The target is nascent polypeptide-associated complex protein.

Target sequence: MLPNLNPKQLEKAMKKMGMSVDEIDAEEVLIKLRDGSQITISDPQVAKMNMQGQDSFQISGTVSEGQSEATESDIEMVVQQAGVSEDVAREALKSSGNDIAKAILSLQD

Starting minibinder: SMTIFEKHKQTIKDLILQAIAQNRANGGKEKHDKELQRLLRKINKAKTVVDLQPIMWELMLTVAEMMQ

Here is the predicted structure of the unmutated complex.
């Protein structure tokens, strides 16, 4: 009698072929593009797969795009609030993921 | 003898064919039949072990959906 396929049997077949899958419990996935933009995947399903020493990732979720760099408005706010130069404010925002409050706090005593 | 890649490719192909037969025997949805046939075309074109990874993953997801 041929068994009916189910996810459990397929997982067993994957392991028998030396293919491993690790589910990664991630809050988000960020892809930083070379042009300074980024892709954010919220509430992601992340599967890390390995077969014969070769890693790959399968990622799905809510996809959004935006700038990975701070806006001039955000930079000006950090300059005003923290009393720092534009270059220092820009660096602090970069380090803080463009979170203005976090950037200001990082610059205070 | 067959390489490890060729053995794995044939194993995945056989699993896809079994899933197709199972879906049709159970009166399954046309969308799953179409997806499984897409995977069959994809596995026939696979050239490396890296090509096999996403195909096997997608097969598992499709079979899980078939059982819902």

All structures and binding outcomes described here are computed predictions, not measurements.

## Positions 54 and 56

What happens when the binder takes Pro54 to His and Met56 to Phe?

The mutant is far more likely to bind than the start, by the model, and becomes the reference, the design on which further mutations are made. Pro54 only grazes target Met49 and Gln58, whereas histidine rests against them and hydrogen-bonds to target Ser56. Phe56 takes over methionine's hydrophobic patch, target Leu10, Met14, Met17 and Met19. Either mutation, or both, could account for the gain.

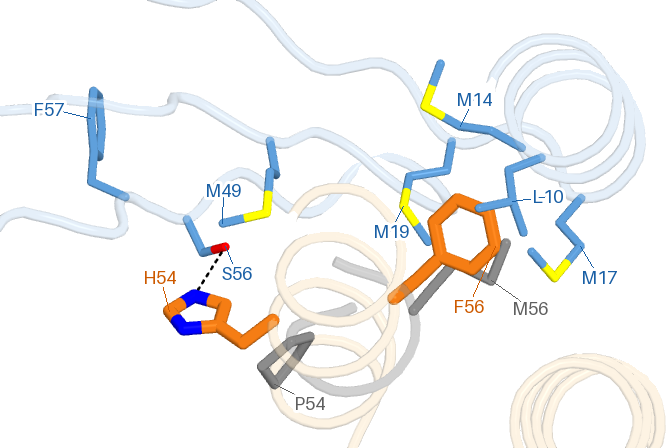
Pro54 to His and Met56 to Phe (old side chains gray, new orange) near target Leu10, Met14, Met49 and Ser56 (blue). In every panel, a dashed line is a polar contact in that particular model; the text follows the consensus of the predictions, so the two can differ.

## Positions 53 and 54

How does Gln53 to Trp fare with His54 to Gln?

By the model, binding is far less likely, so the reference stays. Tryptophan touches more of the target but gives up glutamine's hydrogen bonds to target Ser56 and the backbone of target Gln54. Binder position 54 also loses its bond to Ser56. Broader contact apparently cannot replace these polar links.

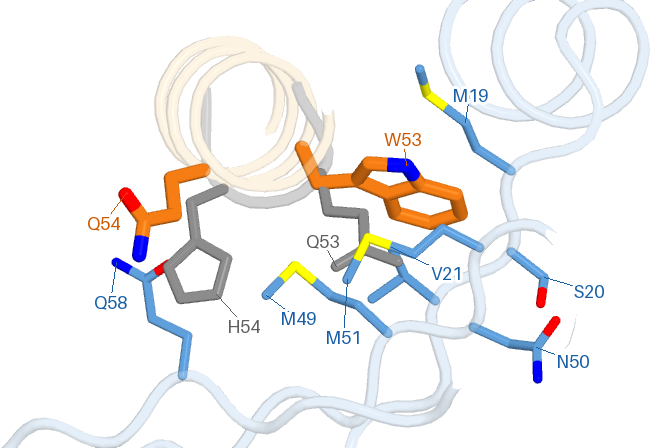
Gln53 to Trp and His54 to Gln beside target Met19, Met49, Met51 and Gln58.

## Position 57

What does Trp57 to Leu do?

It leaves the design about as likely to bind, by the model, and is not kept. Leucine lets go of target Val21, Glu23 and Ala47 but retains Met49 and reaches Gln58, which suggests that a smaller hydrophobic side chain can serve here.

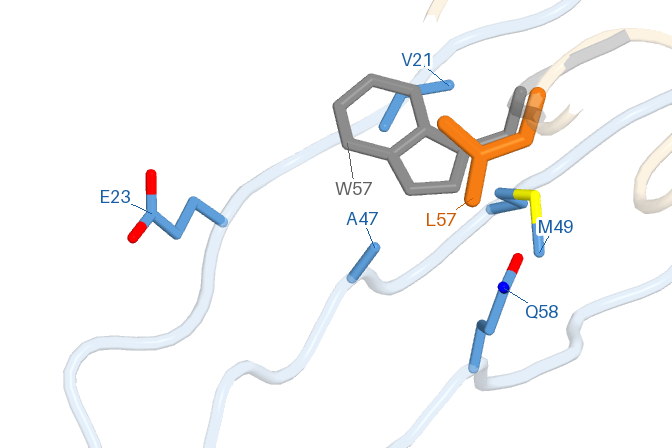
Trp57 to Leu with target Val21, Glu23, Ala47, Met49 and Gln58.

## Positions 18 and 22

What follows from Gln18 to Trp and Gln22 to Asn?

The model rates this mutant less likely to bind, and it is dropped. In the binder's first helix, Trp18 preserves the hydrogen bond to target Pro3's backbone. Asn22, however, loses contact with target Asn4 and the bond to Leu5's backbone, perhaps because it is shorter than glutamine.

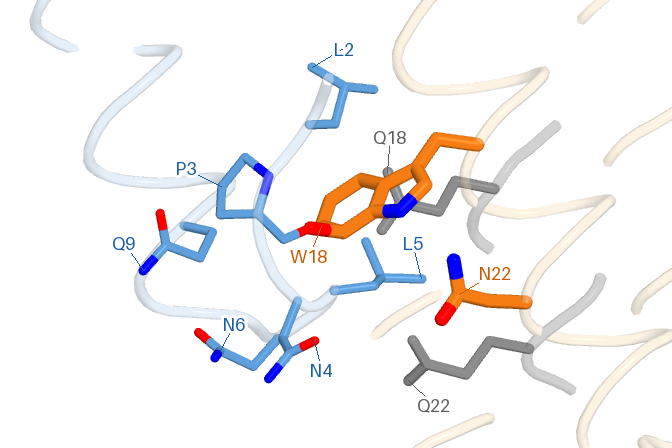
Gln18 to Trp and Gln22 to Asn near target Pro3, Asn4 and Leu5.

## Positions 56 and 57

What about Phe56 to Trp with Trp57 to Ser?

This pair is less likely to bind, by the model, and the reference holds. Trp56 meets the same target residues as phenylalanine. Little Ser57 gives up target Val21, Glu23 and Ala47 and hardly reaches Met49, while binder His54 loses its hydrogen bond. Reduced coverage of the target's strands is a plausible cause.

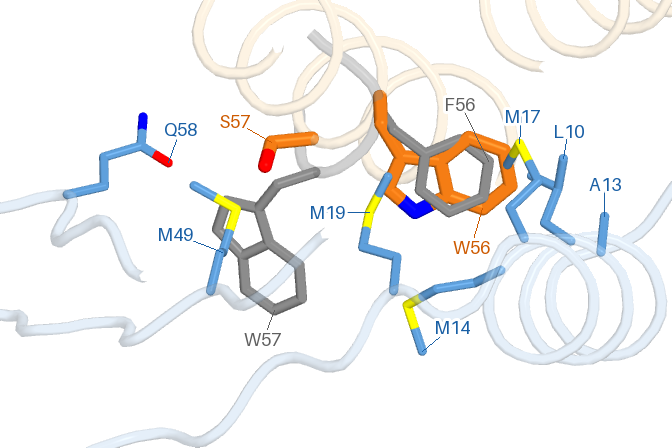
Phe56 to Trp and Trp57 to Ser with target Leu10, Met14, Met19 and Met49.

## Positions 59 and 64

How do Leu59 to Lys and Ala64 to Arg compare with the reference?

The modelled likelihood of binding is essentially unchanged, and neither is kept. Both original residues only skim the target. Lys59 makes no lasting contact, while Arg64 forms a salt bridge with target Glu23. The binder also shifts, and its Gln22 loses the bond to target Leu5, possibly offsetting the bridge.

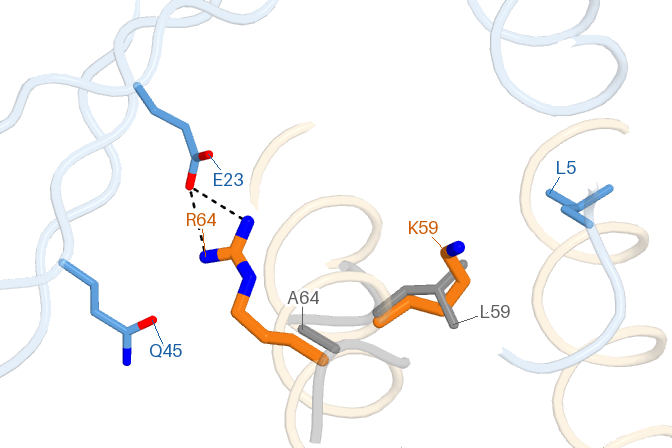
Leu59 to Lys and Ala64 to Arg near target Leu5 and Glu23, with the old binder overlaid on the new pose.

## Positions 50 and 57

What comes of Val50 to Met plus Trp57 to Ser?

The mutant is far less likely to bind, by the model, and is set aside. Val50 sits against target Gln54 and Ser56, but methionine merely brushes that strand. Ser57 has no stable partner, and binder Gln53 and His54 both lose hydrogen bonding. Together the mutations seem to loosen the fit against the strands.

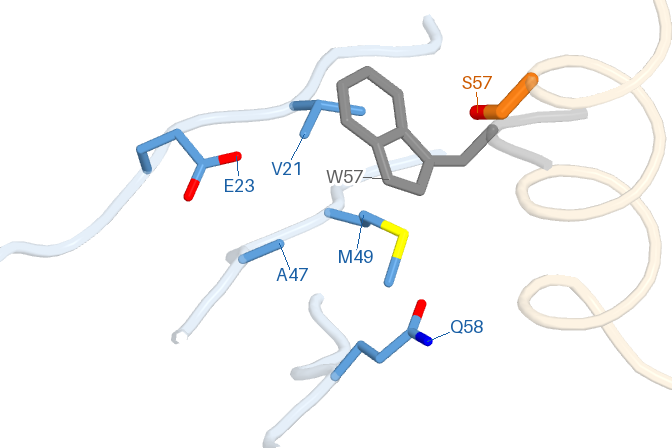
Trp57 to Ser beside target Val21, Glu23, Ala47 and Met49.

## Position 15

What is the effect of Leu15 to Val?

Binding is about equally likely, by the model, so leucine stays. The shorter side chain trades target Leu10 for Leu5, and one hydrophobic contact may simply stand in for another.

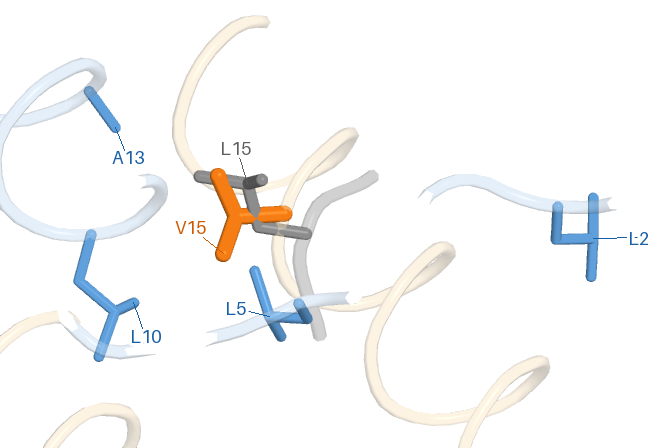
Leu15 to Val among target Leu5, Leu10 and Ala13.

## Positions 8 and 22

How does the binder respond to His8 to Tyr and Gln22 to Trp?

By the model, it becomes far less likely to bind, and both mutations are discarded. In the reference, His8 lies against target Met17 and Met51, and Gln22 bonds to target Leu5's backbone. The mutant cannot be placed reliably on the target, so its contacts offer no explanation.

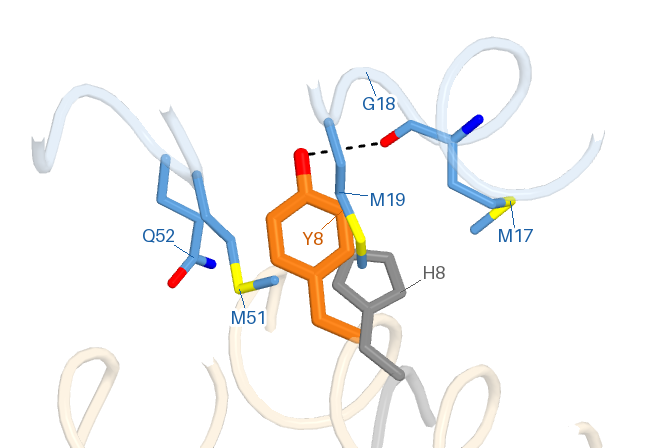
His8 to Tyr near target Met17, Met19 and Met51.

## Position 57

What happens with Trp57 to Tyr?

This mutant is more likely to bind, by the model, and becomes the reference. Tyrosine keeps tryptophan's contacts with target Val21, Ala47 and Met49, adds Gln58 and hydrogen-bonds to Glu23. A ring tipped with a hydroxyl appears to suit this hydrophobic surface with its acidic edge.

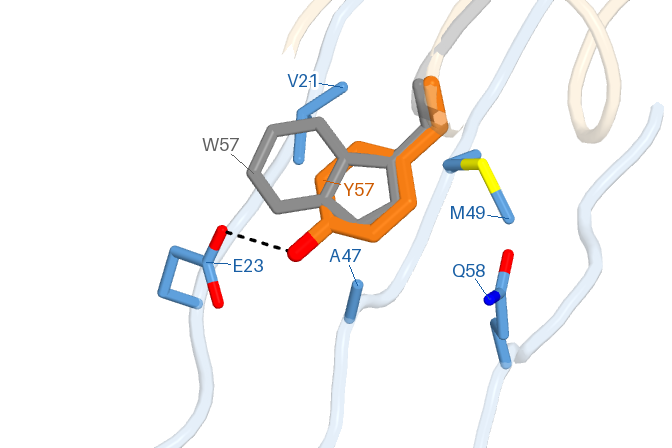
Trp57 to Tyr with target Val21, Glu23, Ala47, Met49 and Gln58.

## Positions 4 and 49

Where do Ile4 to Ala and Val49 to Arg lead?

They make binding less likely, by the model, and are not carried forward. Ala4 loses only a faint touch on target Gln52, and Arg49 meets target Met51 as valine does. These contacts do not explain the decline.

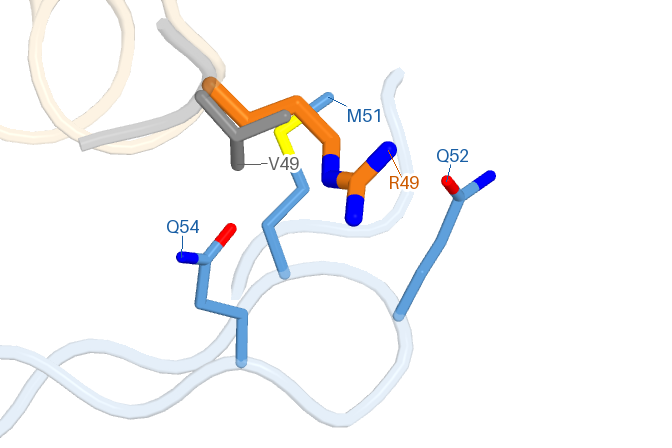
Val49 to Arg beside target Met51, Gln52 and Gln54.

## Positions 49 and 54

What if Val49 to Ala accompanies His54 to Asn?

The reference stays, since the model finds this mutant far less likely to bind. Alanine scarcely reaches target Met51. Asparagine pulls away from target Met49 and Gln58 and lacks histidine's hydrogen bond to Ser56. Both replacements may be too small to maintain the fit.

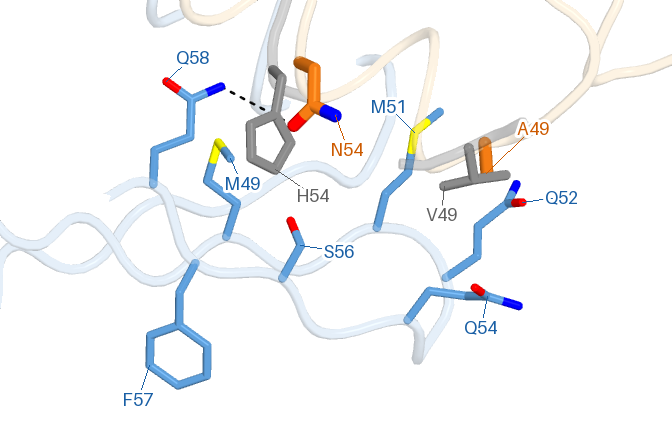
Val49 to Ala and His54 to Asn with target Met49, Met51, Ser56 and Gln58.

## Position 56

What does Phe56 to Met do alone?

Restoring the starting residue makes the design less likely to bind, by the model, so phenylalanine remains. Methionine still meets target Leu10, Met14, Met17 and Met19 but misses Ala13. A broad, rigid ring probably fills this flexible, methionine-rich patch better, which suggests that Phe56 contributes to the first mutant's gain.

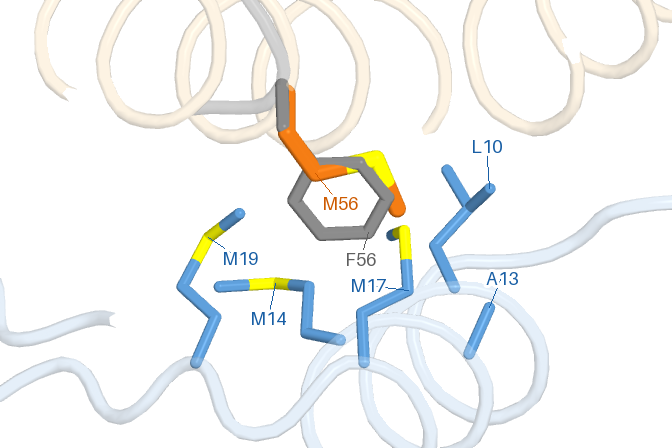
Phe56 to Met among target Leu10, Ala13, Met14, Met17 and Met19.

## Positions 56 and 63

How do Phe56 to Val and Val63 to Trp fare together?

Binding becomes far less likely, by the model, and neither is retained. Val56 keeps only target Met14 and Met19, losing Leu10, Ala13 and Met17. Trp63 bonds to target Leu5's backbone but leaves Asn6 and Leu10. The likely cost is an underfilled hydrophobic patch.

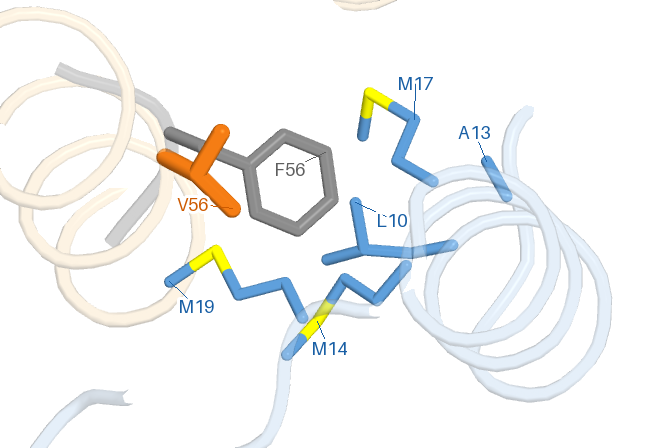
Phe56 to Val facing target Leu10, Met14, Met17 and Met19.

## Positions 53 and 58

What results from Gln53 to Met and Glu58 to Asn?

By the model, the mutant is more likely to bind, and it takes over as the reference. Met53 gives up glutamine's hydrogen bonds but adds target Met19 and Asn50 while keeping Met49 and Met51. Asn58 hydrogen-bonds to target Gln58, which glutamate only grazes. The gain could come from hydrophobic fit among the methionines, the new bond, or both.

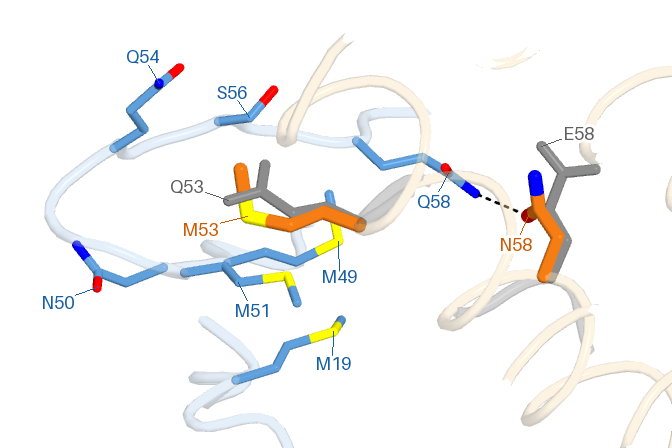
Gln53 to Met and Glu58 to Asn with target Met19, Met49, Met51 and Gln58.

## Position 53

What is the effect of Met53 to Tyr?

The mutant is far less likely to bind, by the model, so methionine stays. Tyrosine gains hydrogen bonds to the backbone of target Met51 and Gln54 but loses Met19 and Asn50. Like tryptophan earlier, a bulky ring may fit poorly where a flexible chain can adapt.

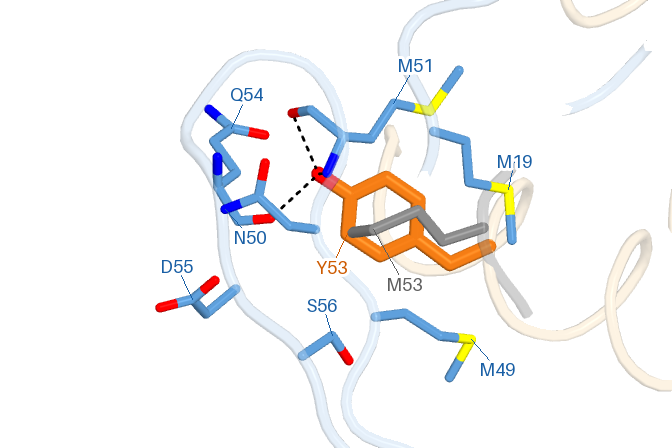
Met53 to Tyr beside target Met19, Met49, Met51 and Gln54.

## What the target wants

The best design carries Gln53 to Met, Pro54 to His, Met56 to Phe, Trp57 to Tyr and Glu58 to Asn. By the model, it is far more likely to bind than the start.

Final sequence: SMTIFEKHKQTIKDLILQAIAQNRANGGKEKHDKELQRLLRKINKAKTVVDLMHIFYNLMLTVAEMMQ

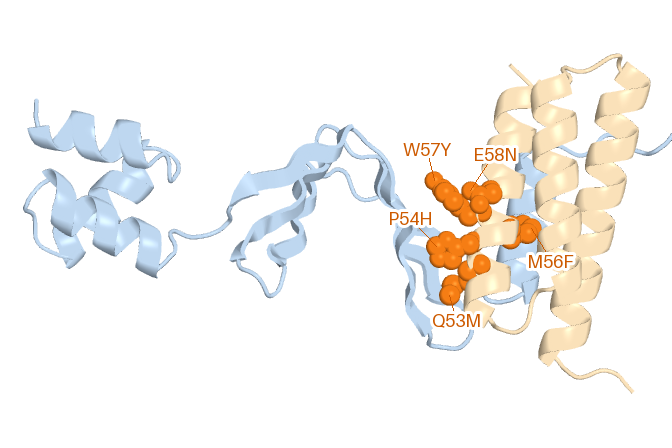
The final complex, with the target pale blue, the binder pale orange and side chains that differ from the start as orange spheres.

The predictions favor an interface carried by the binder's third helix. Phe56 suits the target's methionine-rich helical patch, and Tyr57 covers its strands while bonding to Glu23; single mutations support both choices. Flexible Met53 is favored among target Met19, Met49 and Met51. His54 and Asn58 supply hydrogen bonds to target Ser56 and Gln58, though neither is tested alone. Paired mutations also argue for keeping binder Val49, Val50 and Gln22.

The predictions disfavor aromatic rings at binder position 53 and, with less certainty about the individual cause, small side chains at 56 or 57 and amides in place of His54. An extra hydrogen bond or salt bridge is no assurance of better predicted binding when existing contacts are lost.